The target is the Tat pathway signal sequence domain protein from Rothia, possibly a single domain of it: MTELGTSRRRFLRAAAVGIPAAGALAVGSTLTAPAANAAQASSTPSNQNQNPEAQGAATNAQYLSEKAKNFHILLDMYKQAGDAVDATQLTQEAQRIRGAADESNSPFPSRPVSWAGVQLERDRMQLAAKINYAAMRAEELADERTRAGGGVPQGRDAVRQAAQRRVIYRVLSSASRDTDALVTKLENLAKGR

The starting binder is a nanobody, numbered sequentially along its chain: QVQLVESGGGLVQAGDSLRLSCAASGRTDSIEAMGWFRQAPGKERERVASILWDGSITDYADSVKGRFTISRDNAKRTLYLQMNTLKPEDTAVYYCAAFGDFKFKYWGQGTQVTVSS

Predicted starting complex, target first:
Amino acid sequence: MTELGTSRRRFLRAAAVGIPAAGALAVGSTLTAPAANAAQASSTPSNQNQNPEAQGAATNAQYLSEKAKNFHILLDMYKQAGDAVDATQLTQEAQRIRGAADESNSPFPSRPVSWAGVQLERDRMQLAAKINYAAMRAEELADERTRAGGGVPQGRDAVRQAAQRRVIYRVLSSASRDTDALVTKLENLAKGR
Amino acid sequence: QVQLVESGGGLVQAGDSLRLSCAASGRTDSIEAMGWFRQAPGKERERVASILWDGSITDYADSVKGRFTISRDNAKRTLYLQMNTLKPEDTAVYYCAAFGDFKFKYWGQGTQVTVSS
Repeated sequence: MTELGTSRRRFLRAAAVGIPAAGALAVGSTLTAPAANAAQASSTPSNQNQNPEAQGAATNAQYLSEKAKNFHILLDMYKQAGDAVDATQLTQEAQRIRGAADESNSPFPSRPVSWAGVQLERDRMQLAAKINYAAMRAEELADERTRAGGGVPQGRDAVRQAAQRRVIYRVLSSASRDTDALVTKLENLAKGR
Repeated sequence: QVQLVESGGGLVQAGDSLRLSCAASGRTDSIEAMGWFRQAPGKERERVASILWDGSITDYADSVKGRFTISRDNAKRTLYLQMNTLKPEDTAVYYCAAFGDFKFKYWGQGTQVTVSS
């Protein structure tokens, strides 16, 4: 899969030491090339290109915005399919949701360098858990339909499946809103707000 | 490193009510959802109710819907299951579970609920 699914504990432990001893971190793109203009340029220092945190947040915002678009497509497909679907369709839906969950398990591509950035990584982890919960529920539903013979459900089975799909949809909708909100928070961090 | 301890099980009559509690301790900041599961003799464990950590979504097995209520008290780090109108079919060992690291990872020891007719 993508980058090792490093546990948030290991990631946070390295940051929590508070002594990023490794100085191995890229200190962003602090540029000093036009030294002659340093005094002049310093009059408006809120440029995100000179702030490593803002640069990293912009990178993370762009990354998550792309995932948010894909997640909206997934949500639309889930809603458009309707409730009375067979096990093959439920399995495909569960696989798509699991894919989104697996993507959400990865840390942001740019490591946080501030408390604000660390909190947004914690927000990402909570979002990932919500998507993983939806994936588990979708997998359970697909398995139940398969054990029931795999065909389109009828009668009480159709009512039960519709109710379970509605719960899954509600969790996915909540996760979609959380993803959009996190993009906004990252964009704000990138702008120094 | 979450520890879950259930309490509140016992022997009751059909039609009675019972309230289960689950005390959570340890690194509870990482819990994203919690649930109650039950296992009757000779049957597979089944999810009875679940709740997201923010309280926004609860869900119930069809067999208990309208009779059971899951809730959480974040200040006390406690999960509850209020069981009303108990039936003999509700007899089982009830487990509290917490969702972390992308699955229901943490489990309590279980508490026995027996409903006599």

All structures and effects on binding here are computer predictions, not measurements.

The first design is D59A/D101S/F102S. In the binder's CDR2, Asp59 forms a salt bridge with target Arg137 and touches Val167. In CDR3, Asp101 grazes target Arg8, and Phe102 rests against Asn105 and Asn132. For this variant, binding to the target probably deteriorates. No reliable pose emerges, and the loss of charge and bulk can't be pinned on one substitution.

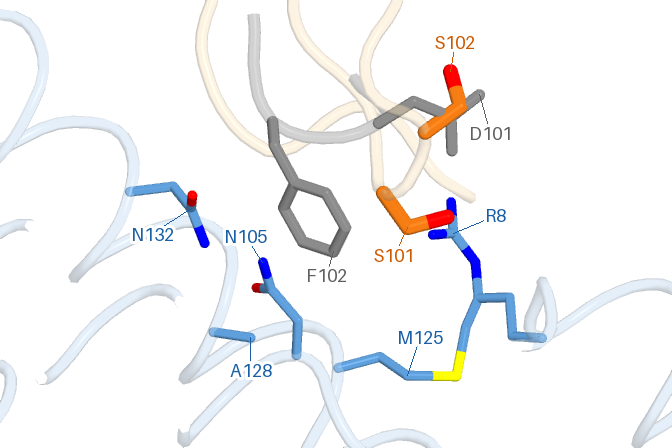
F102S and D101S overlaid on the earlier pose near target Arg8, Asn105 and Asn132, with old side chains gray, new ones orange and target residues blue. Throughout, dashed lines are the polar contacts of just the one model drawn; the text counts only contacts that most of the models share.

Next is S50K/S56R/I57F, all in CDR2. Ser50 hydrogen-bonds to target Tyr133, Ser56 has no lasting contact, and Ile57 lies against target Arg170 and Val171. Once these are introduced, the predicted interaction weakens. The binder's placement is uncertain, but crowding or added positive charge near the target's arginines could be responsible.

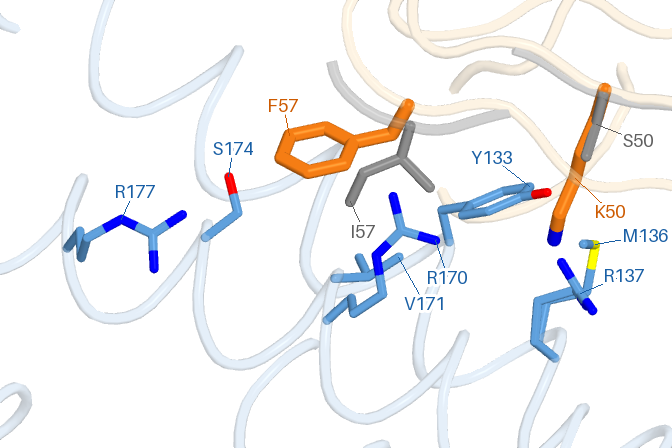
I57F and S50K overlaid on the earlier pose near target Tyr133, Arg137, Arg170 and Val171.

D59L changes only the aspartate that pairs with target Arg137 and touches Val167. Bottom line: poorer predicted binding. There is no dependable pose to inspect, though leucine cannot form a salt bridge, which suggests the charge matters.

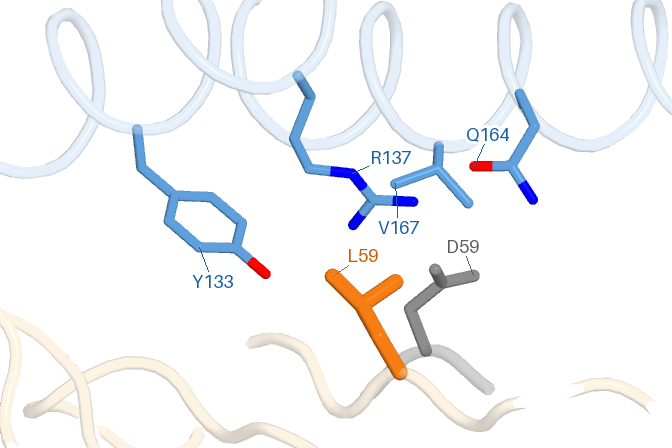
D59L with target Tyr133, Arg137 and Val167.

R27N/I57Y replaces a CDR1 arginine with no stable contact and the isoleucine beside target Arg170 and Val171. The pair is predicted to weaken binding, and the complex can't be modelled with confidence. Both designs with an aromatic ring at 57 fare worse, so space may be tight, but neither isolates that substitution.

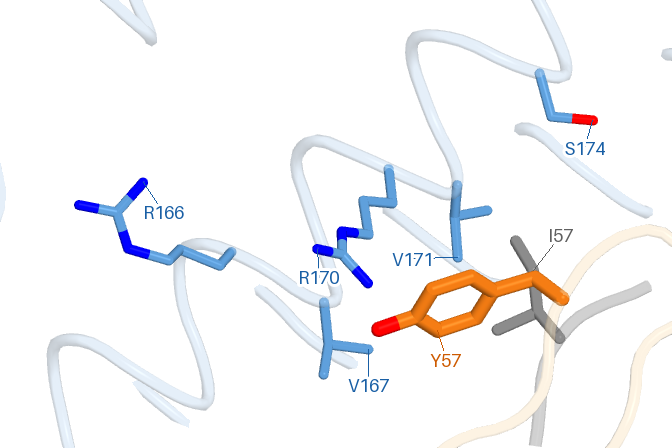
I57Y with target Val167, Arg170 and Val171.

F102H swaps the CDR3 ring that touches target Asn105 and Asn132. Following this substitution, the binder is expected to bind much more strongly, making this the best design so far. The pose shifts, and His102 both touches and hydrogen-bonds to Asn132. A polar ring suits an amide neighbor, though the repositioning may matter as much as the bond.

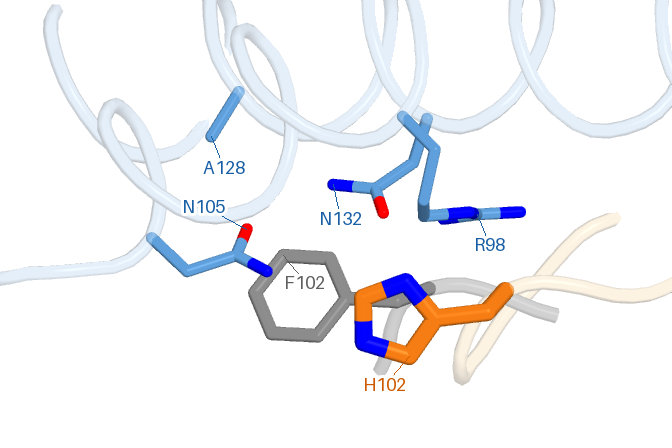
F102H with target Arg98, Asn105 and Asn132.

On that background comes W53S/I57V. Binder Trp53 now has no consistent contact, while Ile57 still meets target Arg170 and Val171. For this variant, binding probably improves, and both substitutions are kept. Ser53 finds no steady partner, Val57 retains both neighbors, and binder Leu52 now reaches Val171. Less bulk may let CDR2 settle closer, but either substitution could be responsible.

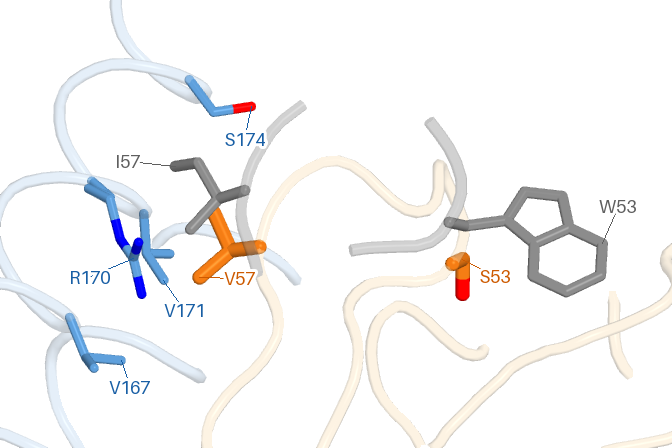
I57V and W53S with target Val167, Arg170 and Val171.

D101S/Y106W alters two CDR3 residues that have no sustained target contact. Once they are introduced, the modelled interaction weakens sharply. Ser101 only brushes target Asn132, and Trp106 finds no partner. The binder moves, losing the contacts of its Phe99 and His102 with Asn132 and the salt bridge from its Glu32 to target Lys130. These positions may support the loop's shape indirectly.

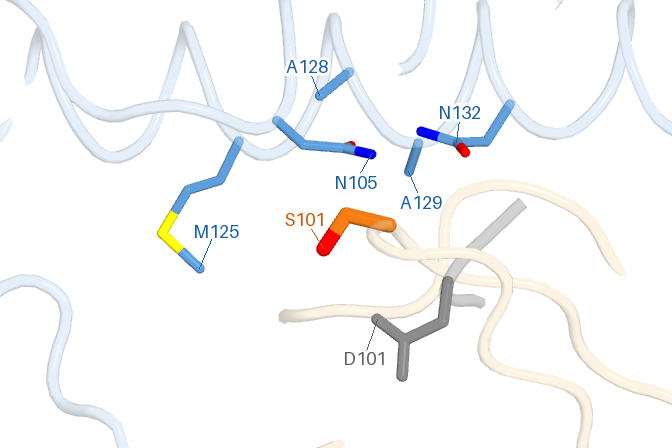
D101S near target Ala129 and Asn132, with the old binder overlaid on the new pose.

E32R/D54G/D101S removes three binder acids. Glu32 in CDR1 touches target Ala129, and both it and Asp54 form salt bridges with Lys130. Asp54 also sits near target Asp178, while Asp101 has no regular partner. Bottom line: poorer predicted binding. Arg32 touches Gln126 and Ala129 but brings positive charge close to Lys130, and Gly54 loses contact. That probably outweighs the new hydrogen bonds, which include a backbone bond between Ser101 and target Asn132.

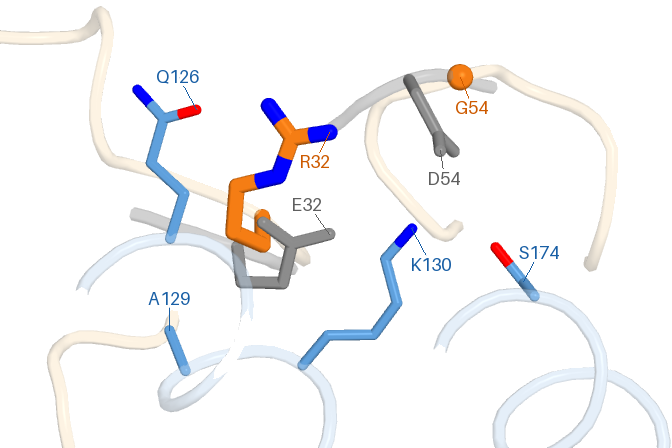
E32R and D54G with target Gln126, Ala129 and Lys130.

In S30Y/L52F/K105H, binder Ser30 just skims target Ala129, Leu52 nestles against Lys130, Tyr133 and Val171, and binder Lys105 has no steady contact. The set has essentially no predicted effect on binding and is not kept. In a shifted pose, Tyr30 reaches target Met125, Phe52 keeps leucine's neighbors, and His105 stays unengaged. Glu32 loses its salt bridge, so gains and losses may cancel.

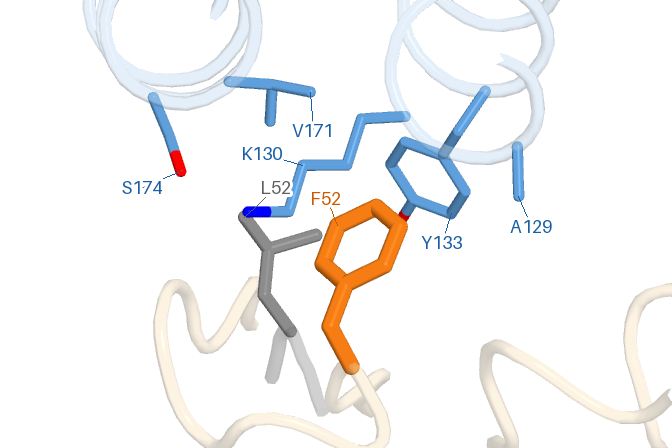
L52F with target Lys130, Tyr133 and Val171.

L52D/D101Q changes that same leucine, along with the aspartate that lacks a stable contact. Following these substitutions, the binder is expected to bind far more weakly. No trustworthy pose results. Burying a charge against target Tyr133 and Val171 is a plausible cost. However, every design replacing Asp101 also fares worse, always alongside other substitutions, so the blame can't be divided.

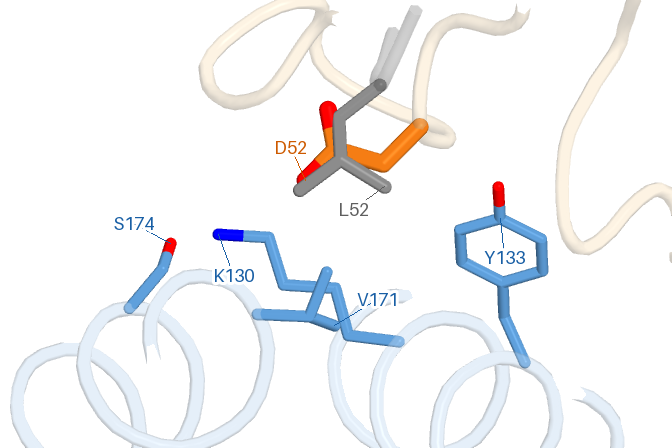
L52D with target Lys130, Tyr133 and Val171.

D59Q again replaces the binder's partner for target Arg137 and Val167. For this variant, binding probably deteriorates greatly. Gln59 still touches Val167, but the Arg137 salt bridge is gone, as is the one between binder Glu32 and target Lys130. With both leucine and glutamine falling short as single substitutions, the negative charge looks like the key feature.

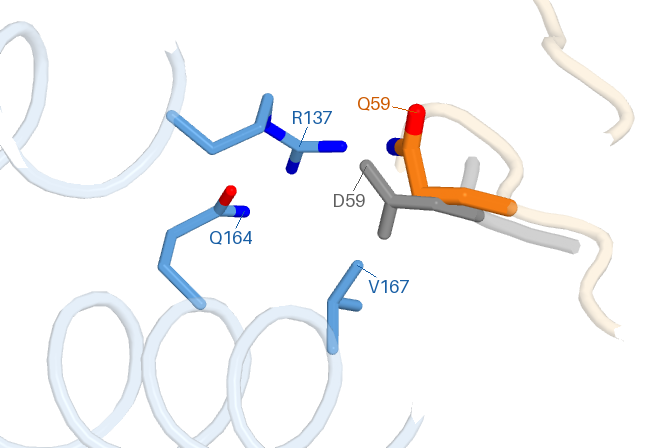
D59Q with target Arg137, Gln164 and Val167.

E32Q/H102K replaces the glutamate that touches target Ala129 and pairs with Lys130, plus the histidine bonded to Asn132. Once both are introduced, the predicted interaction strengthens, giving a new best design so far. Gln32 lies against Gln126, Ala129 and Lys130. Binder Lys102 forms a salt bridge with the target's Asp102, although it also touches the like-charged Arg98, and binder Ser50 gains a hydrogen bond to Arg137. These may more than repay the lost bonds, which seem to be dispensable.

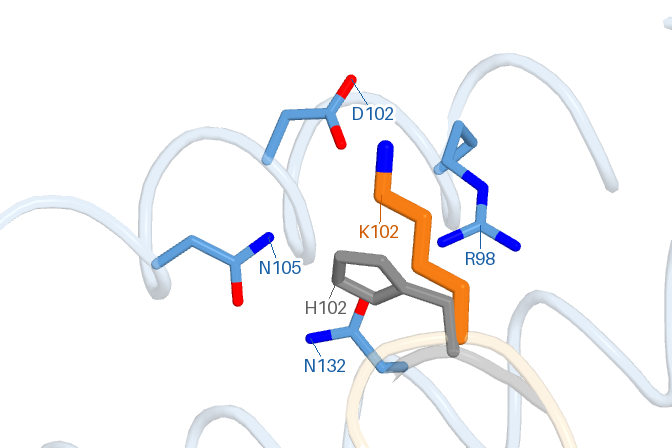
H102K with target Arg98, Asp102 and Asn132.

V57I/G100R/K102F restores two starting residues and replaces a CDR3 glycine with no lasting contact. Going in, Val57 touches target Arg170 and Val171, and Lys102 sits by target Arg98 and Asp102. Bottom line: improved predicted binding, and all three carry forward. Ile57 keeps the same neighbors, and Arg100 has no steady partner. Phe102 now lies against Arg98, Ala101, Asn132 and Ala135, while binder Gln32 and Ser53 gain hydrogen bonds to target Asn132 and Gln126, respectively.

Histidine beat phenylalanine at 102 earlier, so the preference probably depends on the pose and the surrounding sequence. Here the ring finds a broader surface and avoids lysine's repulsion from Arg98, but it can't be credited alone.

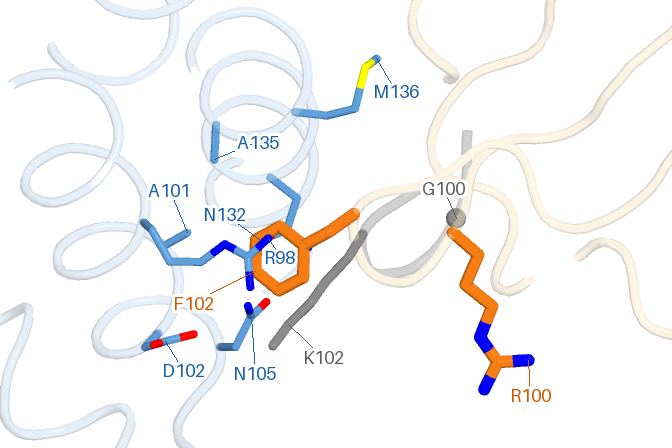
K102F and G100R with target Arg98, Ala101, Asn132 and Ala135.

S53Y/F104L changes the serine bonded to target Gln126 and the CDR3 ring resting on Met136. The pair is predicted to weaken binding severely. Both new side chains touch those same partners, but the pose moves. Binder Gln32 loses its hydrogen bond to target Asn132, and Ser50 and Asp59 lose interactions with Tyr133. Extra bulk at 53 or the missing ring at 104 could be unseating the binder.

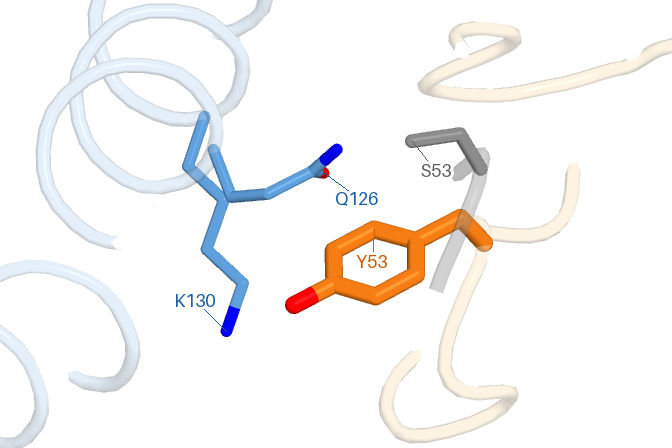
S53Y with target Gln126 and Lys130.

A33L enlarges a CDR1 alanine that sits against target Tyr133. Following this substitution, the binder is expected to bind much more weakly. Leu33 still touches Tyr133, but the binder shifts, its Leu52 leaves that ring, and its Gln32 and Ser53 lose their hydrogen bonds. Leucine likely acts as a wedge where only a small side chain fits.

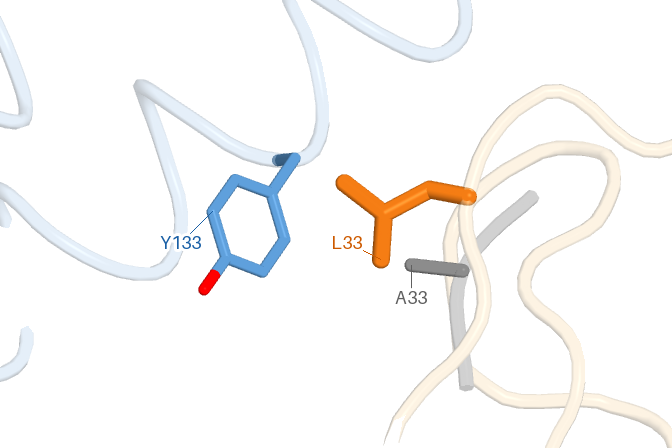
A33L with target Tyr133.

S53I replaces just the serine that hydrogen-bonds to target Gln126. For this variant, binding probably stays about the same, and the serine is retained. Ile53 makes no consistent contact, which suggests that this hydrogen bond adds little.

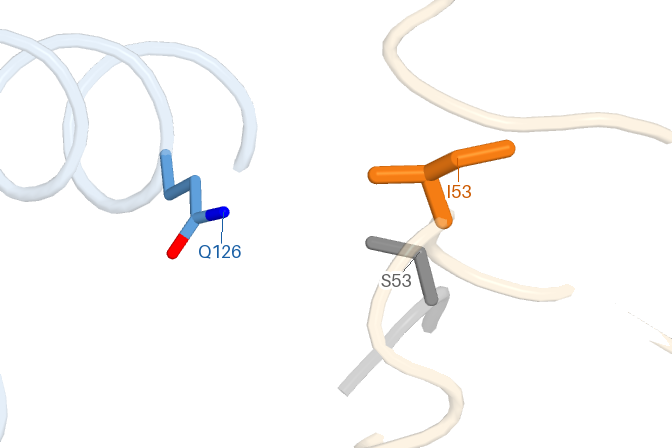
S53I with target Gln126.

The best design overall is the one reached with V57I/G100R/K102F. It differs from the start only by E32Q/W53S/G100R, yet has a confidently modelled interface and far better predicted binding.

Its sequence is: QVQLVESGGGLVQAGDSLRLSCAASGRTDSIQAMGWFRQAPGKERERVASILSDGSITDYADSVKGRFTISRDNAKRTLYLQMNTLKPEDTAVYYCAAFRDFKFKYWGQGTQVTVSS

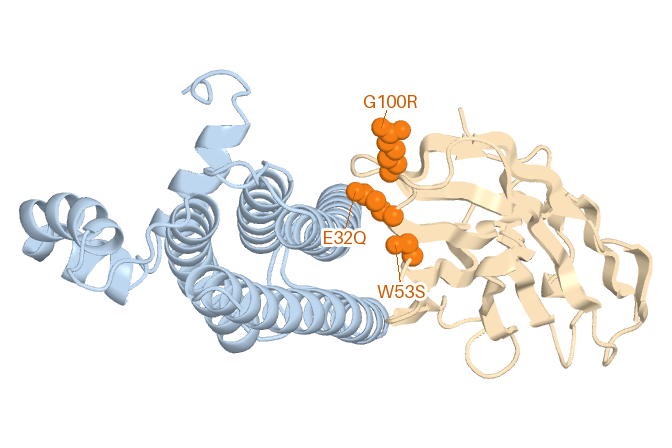
The whole final complex, with the target pale blue, the binder pale orange and side chains that differ from the start as orange spheres.

Against this helical surface, the predictions favor a close fit around target Tyr133 and an acid facing Arg137. On the binder, that means keeping Asp59, a small Ala33 and a hydrophobic residue at 52, with Ser50 hydrogen-bonding to the tyrosine. Isoleucine or valine suits position 57, against target Arg170 and Val171. Binder Asp54 pairs with target Lys130, while neutral Gln32 can bond to Asn132.

In CDR3, the favored design keeps Phe99 and Phe104 against target Met136. Binder position 102 accommodates histidine, lysine or phenylalanine depending on context, and position 53 accepts serine or isoleucine.

The predictions argue most clearly against neutralizing binder position 59 or enlarging 33. With less certainty, because the substitutions come in groups, they also disfavor aromatics at 57, an acid at 52, added positive charge at 32, 50 or 56, and replacing Asp101 or Phe104.